# Editing a nanobody against a RelE/ParE family toxin

The target was a type II toxin-antitoxin system RelE/ParE family toxin from Actinomycetes.

Target sequence: MPPQYLSASTGGGSLTSRRWRFYKTRNDKDVVREDLKSLGAGARAAILEAMKRVVRQEHMPYEQESVGNGLFAVRVFFADCTYRLLYSPVGSHDQVLLALHVINKKDRKLPKAAKDLAIERLKDWTVRD

Starting nanobody, numbered sequentially along the chain: QVQLVESGGGLVQTGGSLRLSCAASGRADSLYATGWFRQAPGKEREFVSSIMLIFNKTFYANSVKGRFTISRDNAKNTVYLQMNSLKAEDTAVYYCAAQNFVSKDPSRQEYYSYWGQGTQVTVSS

In silico complex, binder last:
Amino acid sequence: MPPQYLSASTGGGSLTSRRWRFYKTRNDKDVVREDLKSLGAGARAAILEAMKRVVRQEHMPYEQESVGNGLFAVRVFFADCTYRLLYSPVGSHDQVLLALHVINKKDRKLPKAAKDLAIERLKDWTVRD
Amino acid sequence: QVQLVESGGGLVQTGGSLRLSCAASGRADSLYATGWFRQAPGKEREFVSSIMLIFNKTFYANSVKGRFTISRDNAKNTVYLQMNSLKAEDTAVYYCAAQNFVSKDPSRQEYYSYWGQGTQVTVSS
């Protein structure tokens, strides 16, 4: 999925725009997009729509949660499941929300592992280039 | 909104030690990094030390490396600066500062969104 689908950039007179970027490995593998593709189409669409609301700060309070130490989740309820897209705001002149990992409710026995994977990916991002 | 409150400053003799504390309140769980800057009279504010909270990774200015140690207490939302082997040139107002987004350069003061009021450290002979 191209980043511009999730980008919000407005010219003069508007609030500073923010946009999504998806974490990619050092080998340019789009592992977060693969996480999204592993979900059903309905759940994936619901997550993408919630991400649009979050980046524009038009979300409901339940759609964003703090995981601590600057890590956040987009939280979506769909078809009796809870999905989380883990992300962090990353620094630049344009504010970027870096998507790190996607998990669902059936993975509740691995919430630490999912958090750890997101932290590992964020660490990799911070030390590159 | 985040509020930062420094404590632990004071007067100490050369070679002595002080421990500064920076307590964060409000949305402290949104903080990516907390650091210390200092400003001596007539000087520009300079980087001292920082910790990336999510990684527990520390950074130090060359002038304090080996003498100062930054640490954190997650349960209290507090970051500490242990200052040992203090010198006259360490005399300054020390400011706690925090980042609410991930950056690749912890020494840049413009990347810190929240600042405390400062605490005076004076090192005398």

All structures and outcomes described here were computed predictions, and none was verified by measurement.

## CDR1 and the target's S66–F72 stretch

Round 1 made D29Y in the binder's CDR1, and the predicted effect was neutral. The aspartate had hydrogen-bonded to target S66, whereas the tyrosine rested against target S66 and F72. Its backbone bonds to target N69 and G70 survived, although binder L31 lost its bond to G70. Aromatic packing may have roughly compensated for the lost bonds. The starting design remained the baseline.

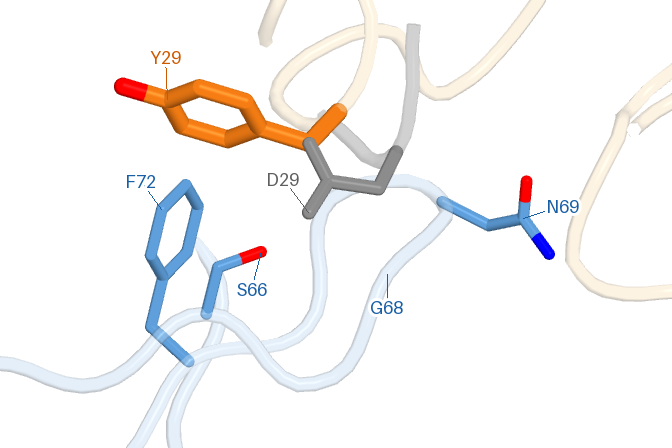
D29Y near target S66, G68, N69 and F72, with the old side chain gray, the new one orange and target residues blue. Throughout, dashed lines are the polar contacts of just the one model drawn; a bond that most other predictions lack is treated as absent in the text.

Round 2, L53Q+S103I, was far inferior by the score. In CDR2, L53 had leaned on target N69, but glutamine found no lasting partner. In CDR3, position 103 traded a glancing contact with target G91 for one with T126. Binder D29 also lost its bonds to target S66, N69 and G70, a loss that new contacts from binder Y32 to target G70 and P89 apparently did not offset. The two edits' effects could not be separated, and neither was kept.

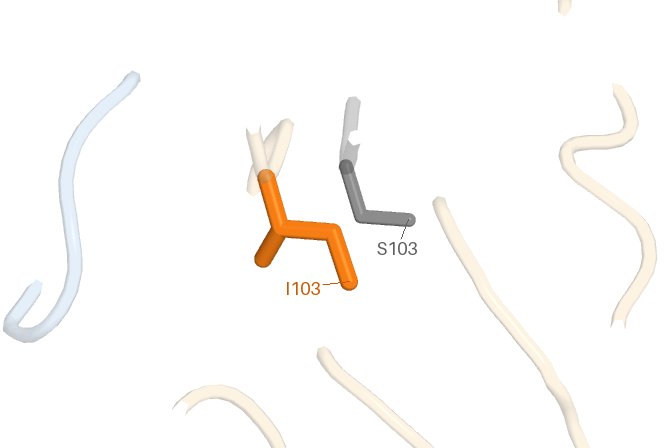
S103I, with no target residue near enough to be drawn.

## CDR2, CDR3 and the target's helix and P89–S92 segment

In round 3, the CDR3 edit F101Y was predicted to be harmless but brought no gain, so the baseline stood. Phenylalanine had covered target P89, V90 and G91, while tyrosine covered P89, G91 and S92. The spot where this target strand runs into a loop seemed to have room for a hydroxyl without rewarding it.

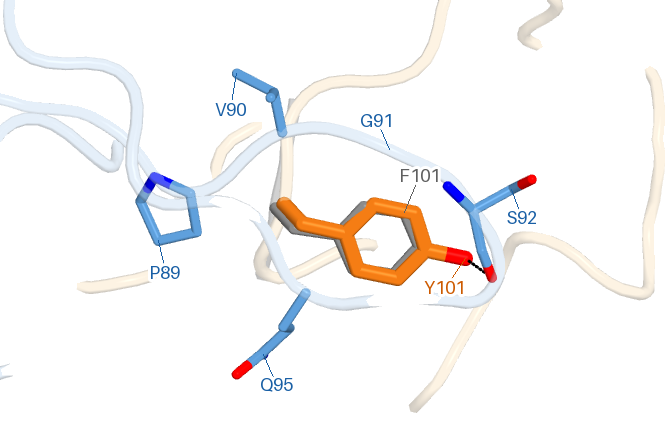
F101Y beside target P89, V90, G91, S92 and Q95.

L53D+I54V, in round 4, was predicted to destabilize the complex greatly and was dropped. Aspartate gave up the leucine's contact with target N69, and the shorter valine still reached target N69 and I119 but no longer L122. The binder shifted, and its D29 and L31 lost their backbone bonds to the target's N69–G70 loop. As in round 2, a polar residue at 53 coincided with lost CDR1 bonds, suggesting that nonpolar CDR2 packing helped seat the neighboring loop, though neither round isolated that edit.

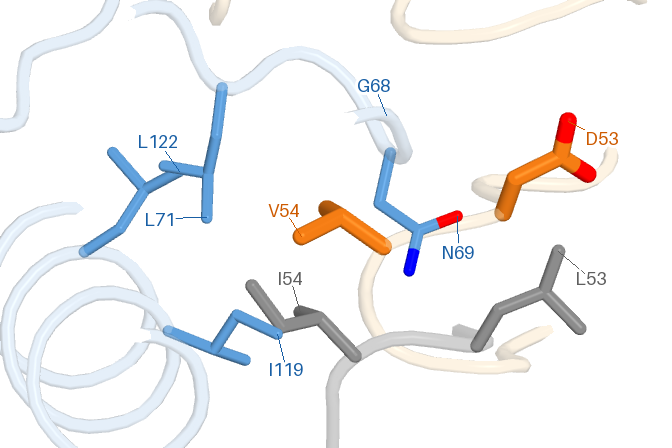
L53D+I54V with target G68, N69, L71, I119 and L122.

Round 5 tried V102L+S103N in CDR3, with a strongly negative predicted effect. In the baseline, V102 made backbone hydrogen bonds to target P89 and G91 and nestled against V90, L122 and W125, while binder S103 only grazed G91. The variant could not be placed reliably on the target and was discarded. The longer leucine may have crowded the space between strand and helix, but the asparagine could also have contributed.

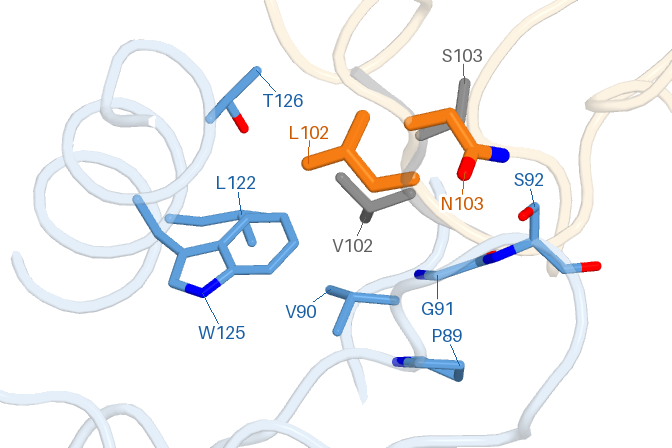
V102L+S103N among target P89, V90, G91, L122 and W125.

The CDR2 edit F55V was predicted to be very harmful in round 6. The phenylalanine had lain along the target helix, touching I119, L122, K123 and T126, and with valine no trustworthy binding arrangement emerged. A small branched side chain probably could not span the surface that the ring had covered. F55 stayed.

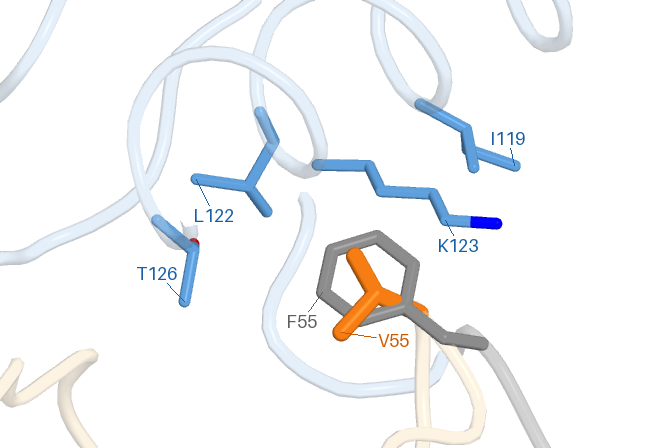
F55V facing target I119, L122, K123 and T126.

Round 7, V102M+S103N, was inferior to the baseline by the score and was not kept. Methionine retained the backbone bonds and the packing with target V90 and L122, but touched T126 in place of W125. Position 103 still only skimmed target G91. Binder L31 and L53 lost their contacts with the target's N69–G70 loop, while binder Y32 gained hydrogen bonds to target G70 and S88. Since round 5 also carried S103N, methionine was better tolerated than leucine, perhaps because its unbranched chain could bend aside.

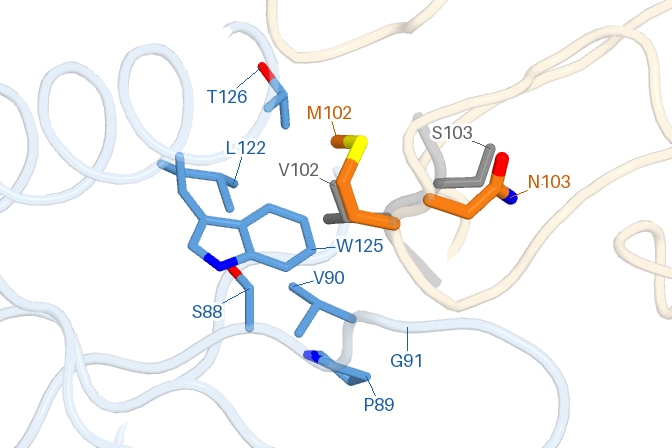
V102M+S103N with target S88, P89, V90, G91, L122, W125 and T126.

In round 8, V102Y alone was predicted to destabilize the complex severely. Valine's fit between the target strand and helix gave way to a model with no dependable placement, and the edit was rejected. This time position 102 was solely responsible, which supported the idea that bulk there kept the binder's backbone from reaching target P89 and G91.

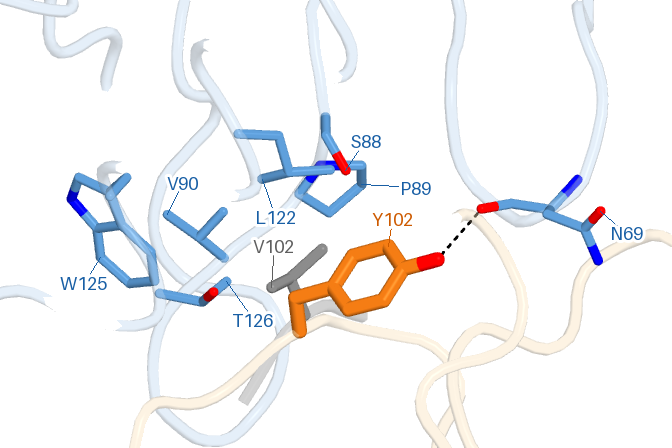
V102Y amid target P89, V90, L122, W125 and T126.

## The binder's loops around target G70, V90 and T126

Round 9 made L31I in CDR1, and the predicted effect was positive. Leucine had formed a backbone hydrogen bond with target G70, whereas isoleucine only brushed N69 and G70, so the contacts did not explain the gain. Branching closer to the backbone might have influenced the loop's shape. L31I entered the baseline.

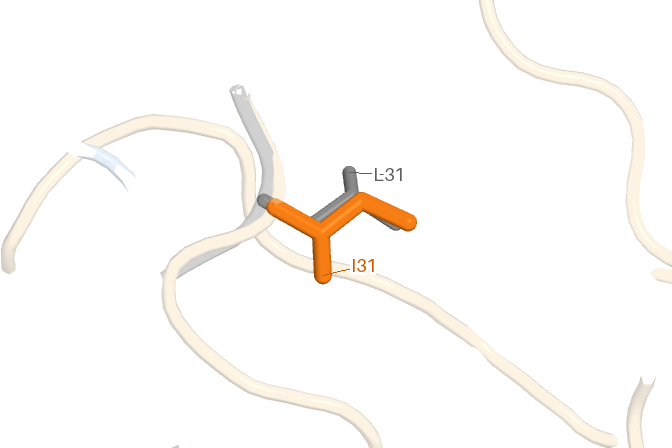
L31I, with the old binder laid onto the new pose and no target residue close enough to draw.

F101Y+V102A, in round 10, was predicted to stabilize the complex and became part of the baseline. The ring at 101 kept target P89, G91 and S92 and exchanged D94 for V90. Alanine preserved the backbone bonds to target P89 and G91 and the packing with V90 and L122, giving up W125. A smaller side chain may have let CDR3 settle more comfortably. That fitted the results for larger residues at 102 and the neutral round 3, but V102A was never tested alone, so the credit belonged to the pair.

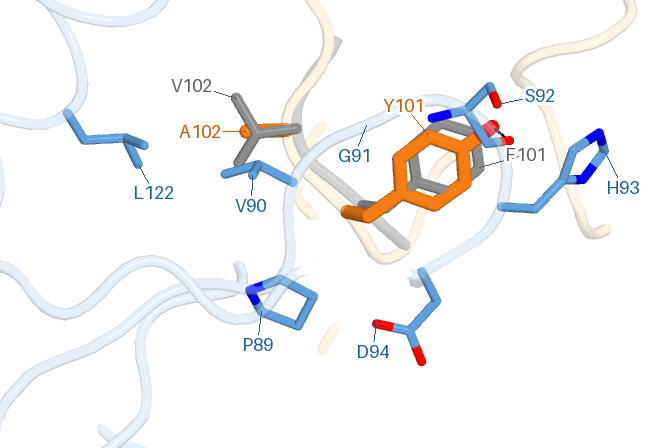
F101Y+V102A alongside target P89, V90, G91, S92, D94 and L122.

Round 11 put K57M into CDR2 and came out level with the baseline by the score. Lysine had made only a faint contact with target V127, while methionine lay against target K123. Binder Y32 also gained a hydrogen bond to target T126, and binder M52 packed against that threonine. These additions along the helix brought no evident benefit, and the edit was not carried forward.

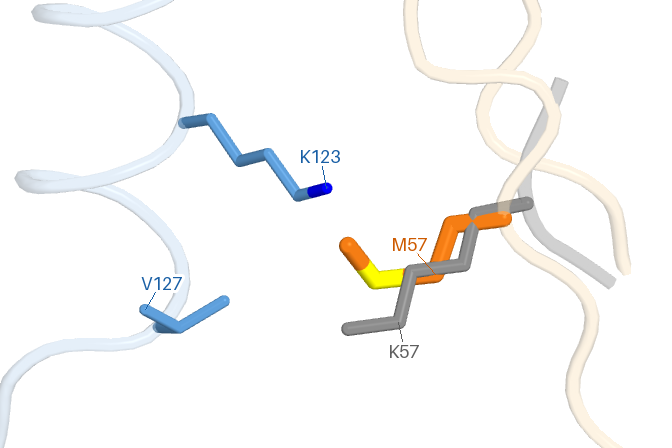
K57M near target K123 and V127.

R27V+K104F was predicted to be highly harmful in round 12 and was discarded. In CDR1, R27 had scarcely reached target S66 and F72. In CDR3, K104 had hydrogen-bonded to the backbone of target W125 and R128 and packed against W125 and T126. The variant had no credible docked position. A lysine amine suits the exposed carbonyls at the end of a helix, and phenylalanine cannot donate those bonds, so K104F was the likelier cause, though it was not isolated.

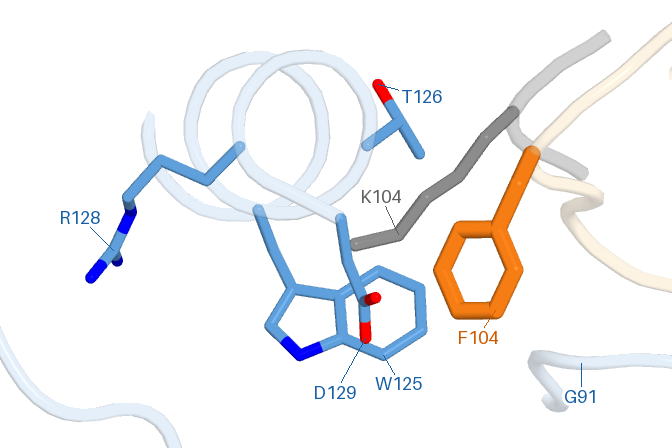
K104F with target G91, W125, T126, R128 and D129.

Round 13, Y32F+S103T, was superior by the score, and both edits joined the baseline. In CDR1, tyrosine had lightly touched target N69, G70, L122 and T126, whereas phenylalanine settled against L122. In CDR3, threonine kept serine's marginal contacts with target G91, W125 and T126. Removing the hydroxyl plausibly suited the ring to the target's nonpolar leucine, although threonine might also have helped by shaping its loop.

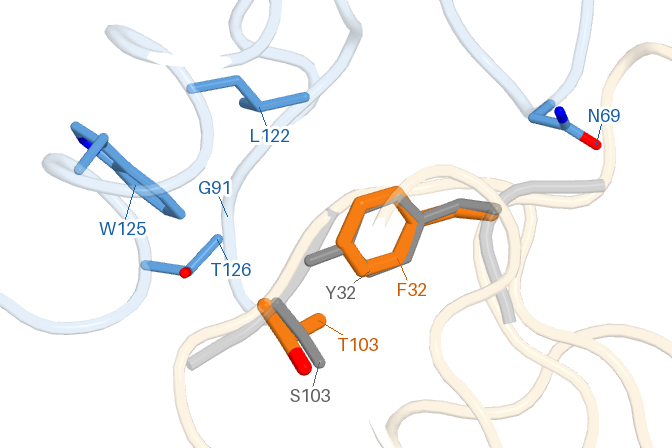
Y32F+S103T with target N69, G91, L122, W125 and T126.

For I54F+Y101Q, in round 14, the predicted effect was strongly negative. Binder I54 had fitted against target N69, L71 and I119, and binder Y101 against target P89 and V90. After the edits, the binder's position was too uncertain to assign contacts. Phenylalanine may have overfilled the space at 54, or glutamine may have suited the strand poorly. Neither was adopted.

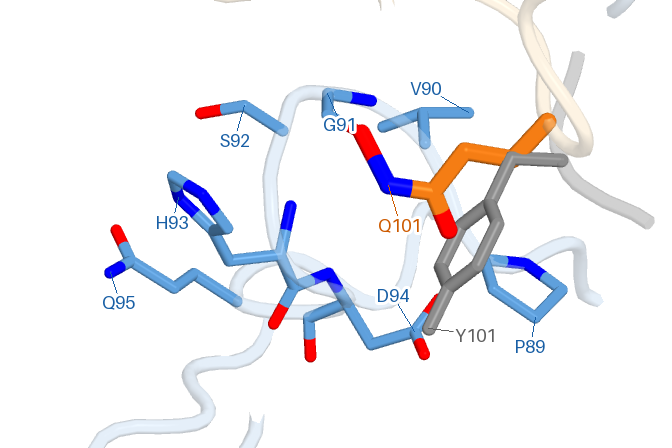
Y101Q beside the target residues from P89 through Q95.

Round 15 combined S30G+F32V in CDR1 and was far inferior by the score, leaving the baseline unchanged. Position 30 stayed at the fringe of target G70 and F72. Valine lost the ring's packing with target L122 and merely grazed N69 and G70, while binder F55 lost target T126. Reduced packing on the helix was one reasonable explanation, and extra loop flexibility from glycine was another.

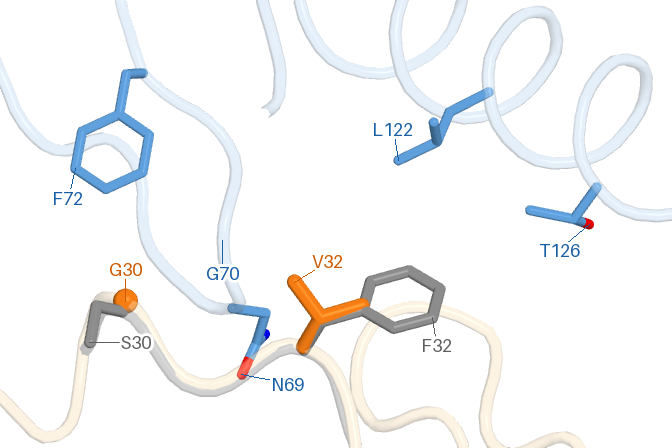
S30G+F32V near target N69, G70, F72, L122 and T126.

K104N, in round 16, was predicted to destabilize the complex, so lysine stayed. Asparagine lost the hydrogen bonds to the backbone of target W125 and R128 and retained only a light touch on T126. Binder F55 lost T126 too, although binder D29 gained packing with target S66 and binder A102 with target L122. Polarity alone seemed insufficient at 104, where lysine's reach, charge or both probably mattered.

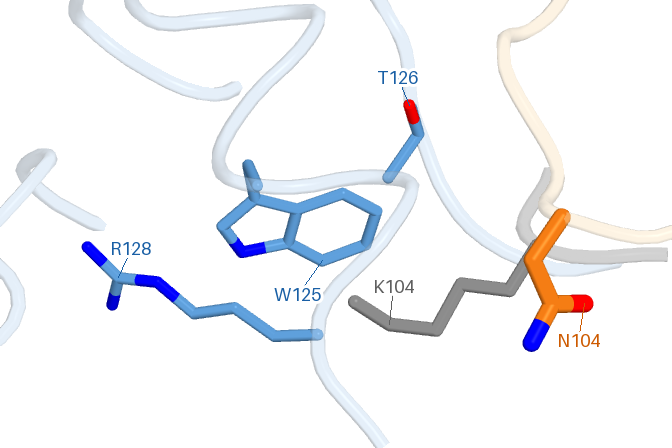
K104N next to target W125, T126 and R128.

Round 17 made F55N+A102L, which was predicted to be very harmful and was not kept. The baseline's F55 had covered target I119, L122, K123 and T126, and its A102 had bonded to the backbone of target P89 and G91. No convincing complex was modelled for the variant. Either edit could have been enough, since removing the ring at 55 and enlarging 102 had each fared badly alone.

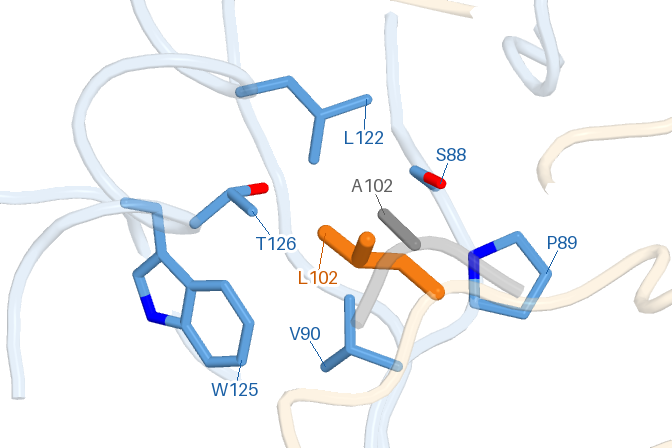
A102L among target S88, P89, V90, L122, W125 and T126.

In round 18, Y101S was predicted to be harmless, with no advantage over the baseline. Serine lay against target P89 and V90 just as tyrosine had, suggesting that this contact did not require a ring. That tolerance made I54F the stronger suspect in round 14, without clearing glutamine. Tyrosine was retained.

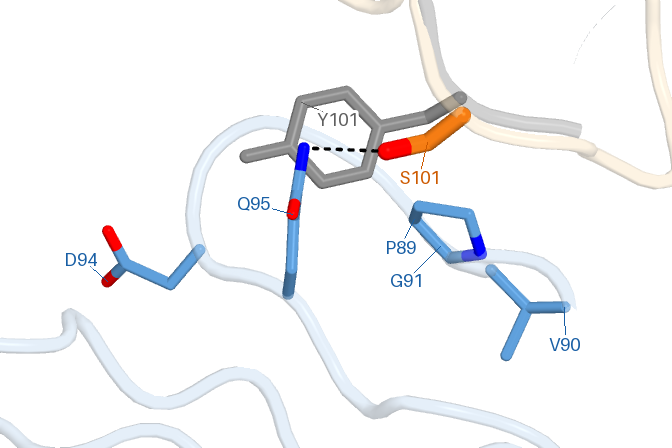
Y101S with target P89, V90, G91, D94 and Q95.

## The whole interface

The best design was the baseline set in round 13, carrying L31I+Y32F+F101Y+V102A+S103T. It was far superior to the starting nanobody by the score, and its interface was predicted with confidence.

Final sequence: QVQLVESGGGLVQTGGSLRLSCAASGRADSIFATGWFRQAPGKEREFVSSIMLIFNKTFYANSVKGRFTISRDNAKNTVYLQMNSLKAEDTAVYYCAAQNYATKDPSRQEYYSYWGQGTQVTVSS

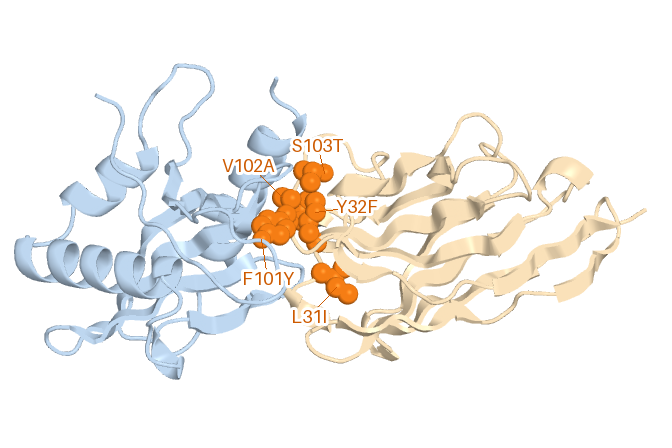
The whole final complex, with the target pale blue, the binder pale orange and side chains that differ from the start shown as orange spheres.

Along the target helix, the predictions favored nonpolar coverage, above all the binder's aromatic F55 across I119, L122, K123 and T126. At the helix's end they favored the long, positively charged K104, bonded to the backbone of target W125 and R128. Binder position 102 did best with a small side chain, alanine or valine, and its backbone paired with target P89 and G91. Single edits supported the importance of all three positions.

With evidence only from paired edits, the predictions also favored binder F32 against target L122 and the aliphatic L53 and I54 beside target N69. That target loop also took hydrogen bonds from the backbone of binder D29 and from framework R72, which was never edited. Isoleucine was preferred at binder position 31 for unclear reasons, while positions 29, 57 and 101 tolerated the single edits tried.

The changes to avoid, by these predictions, were adding bulk at binder position 102, removing the ring at 55 and replacing the lysine at 104. Polar residues at 53, a change of size at 54 and a small residue at 32 were more tentatively disfavored.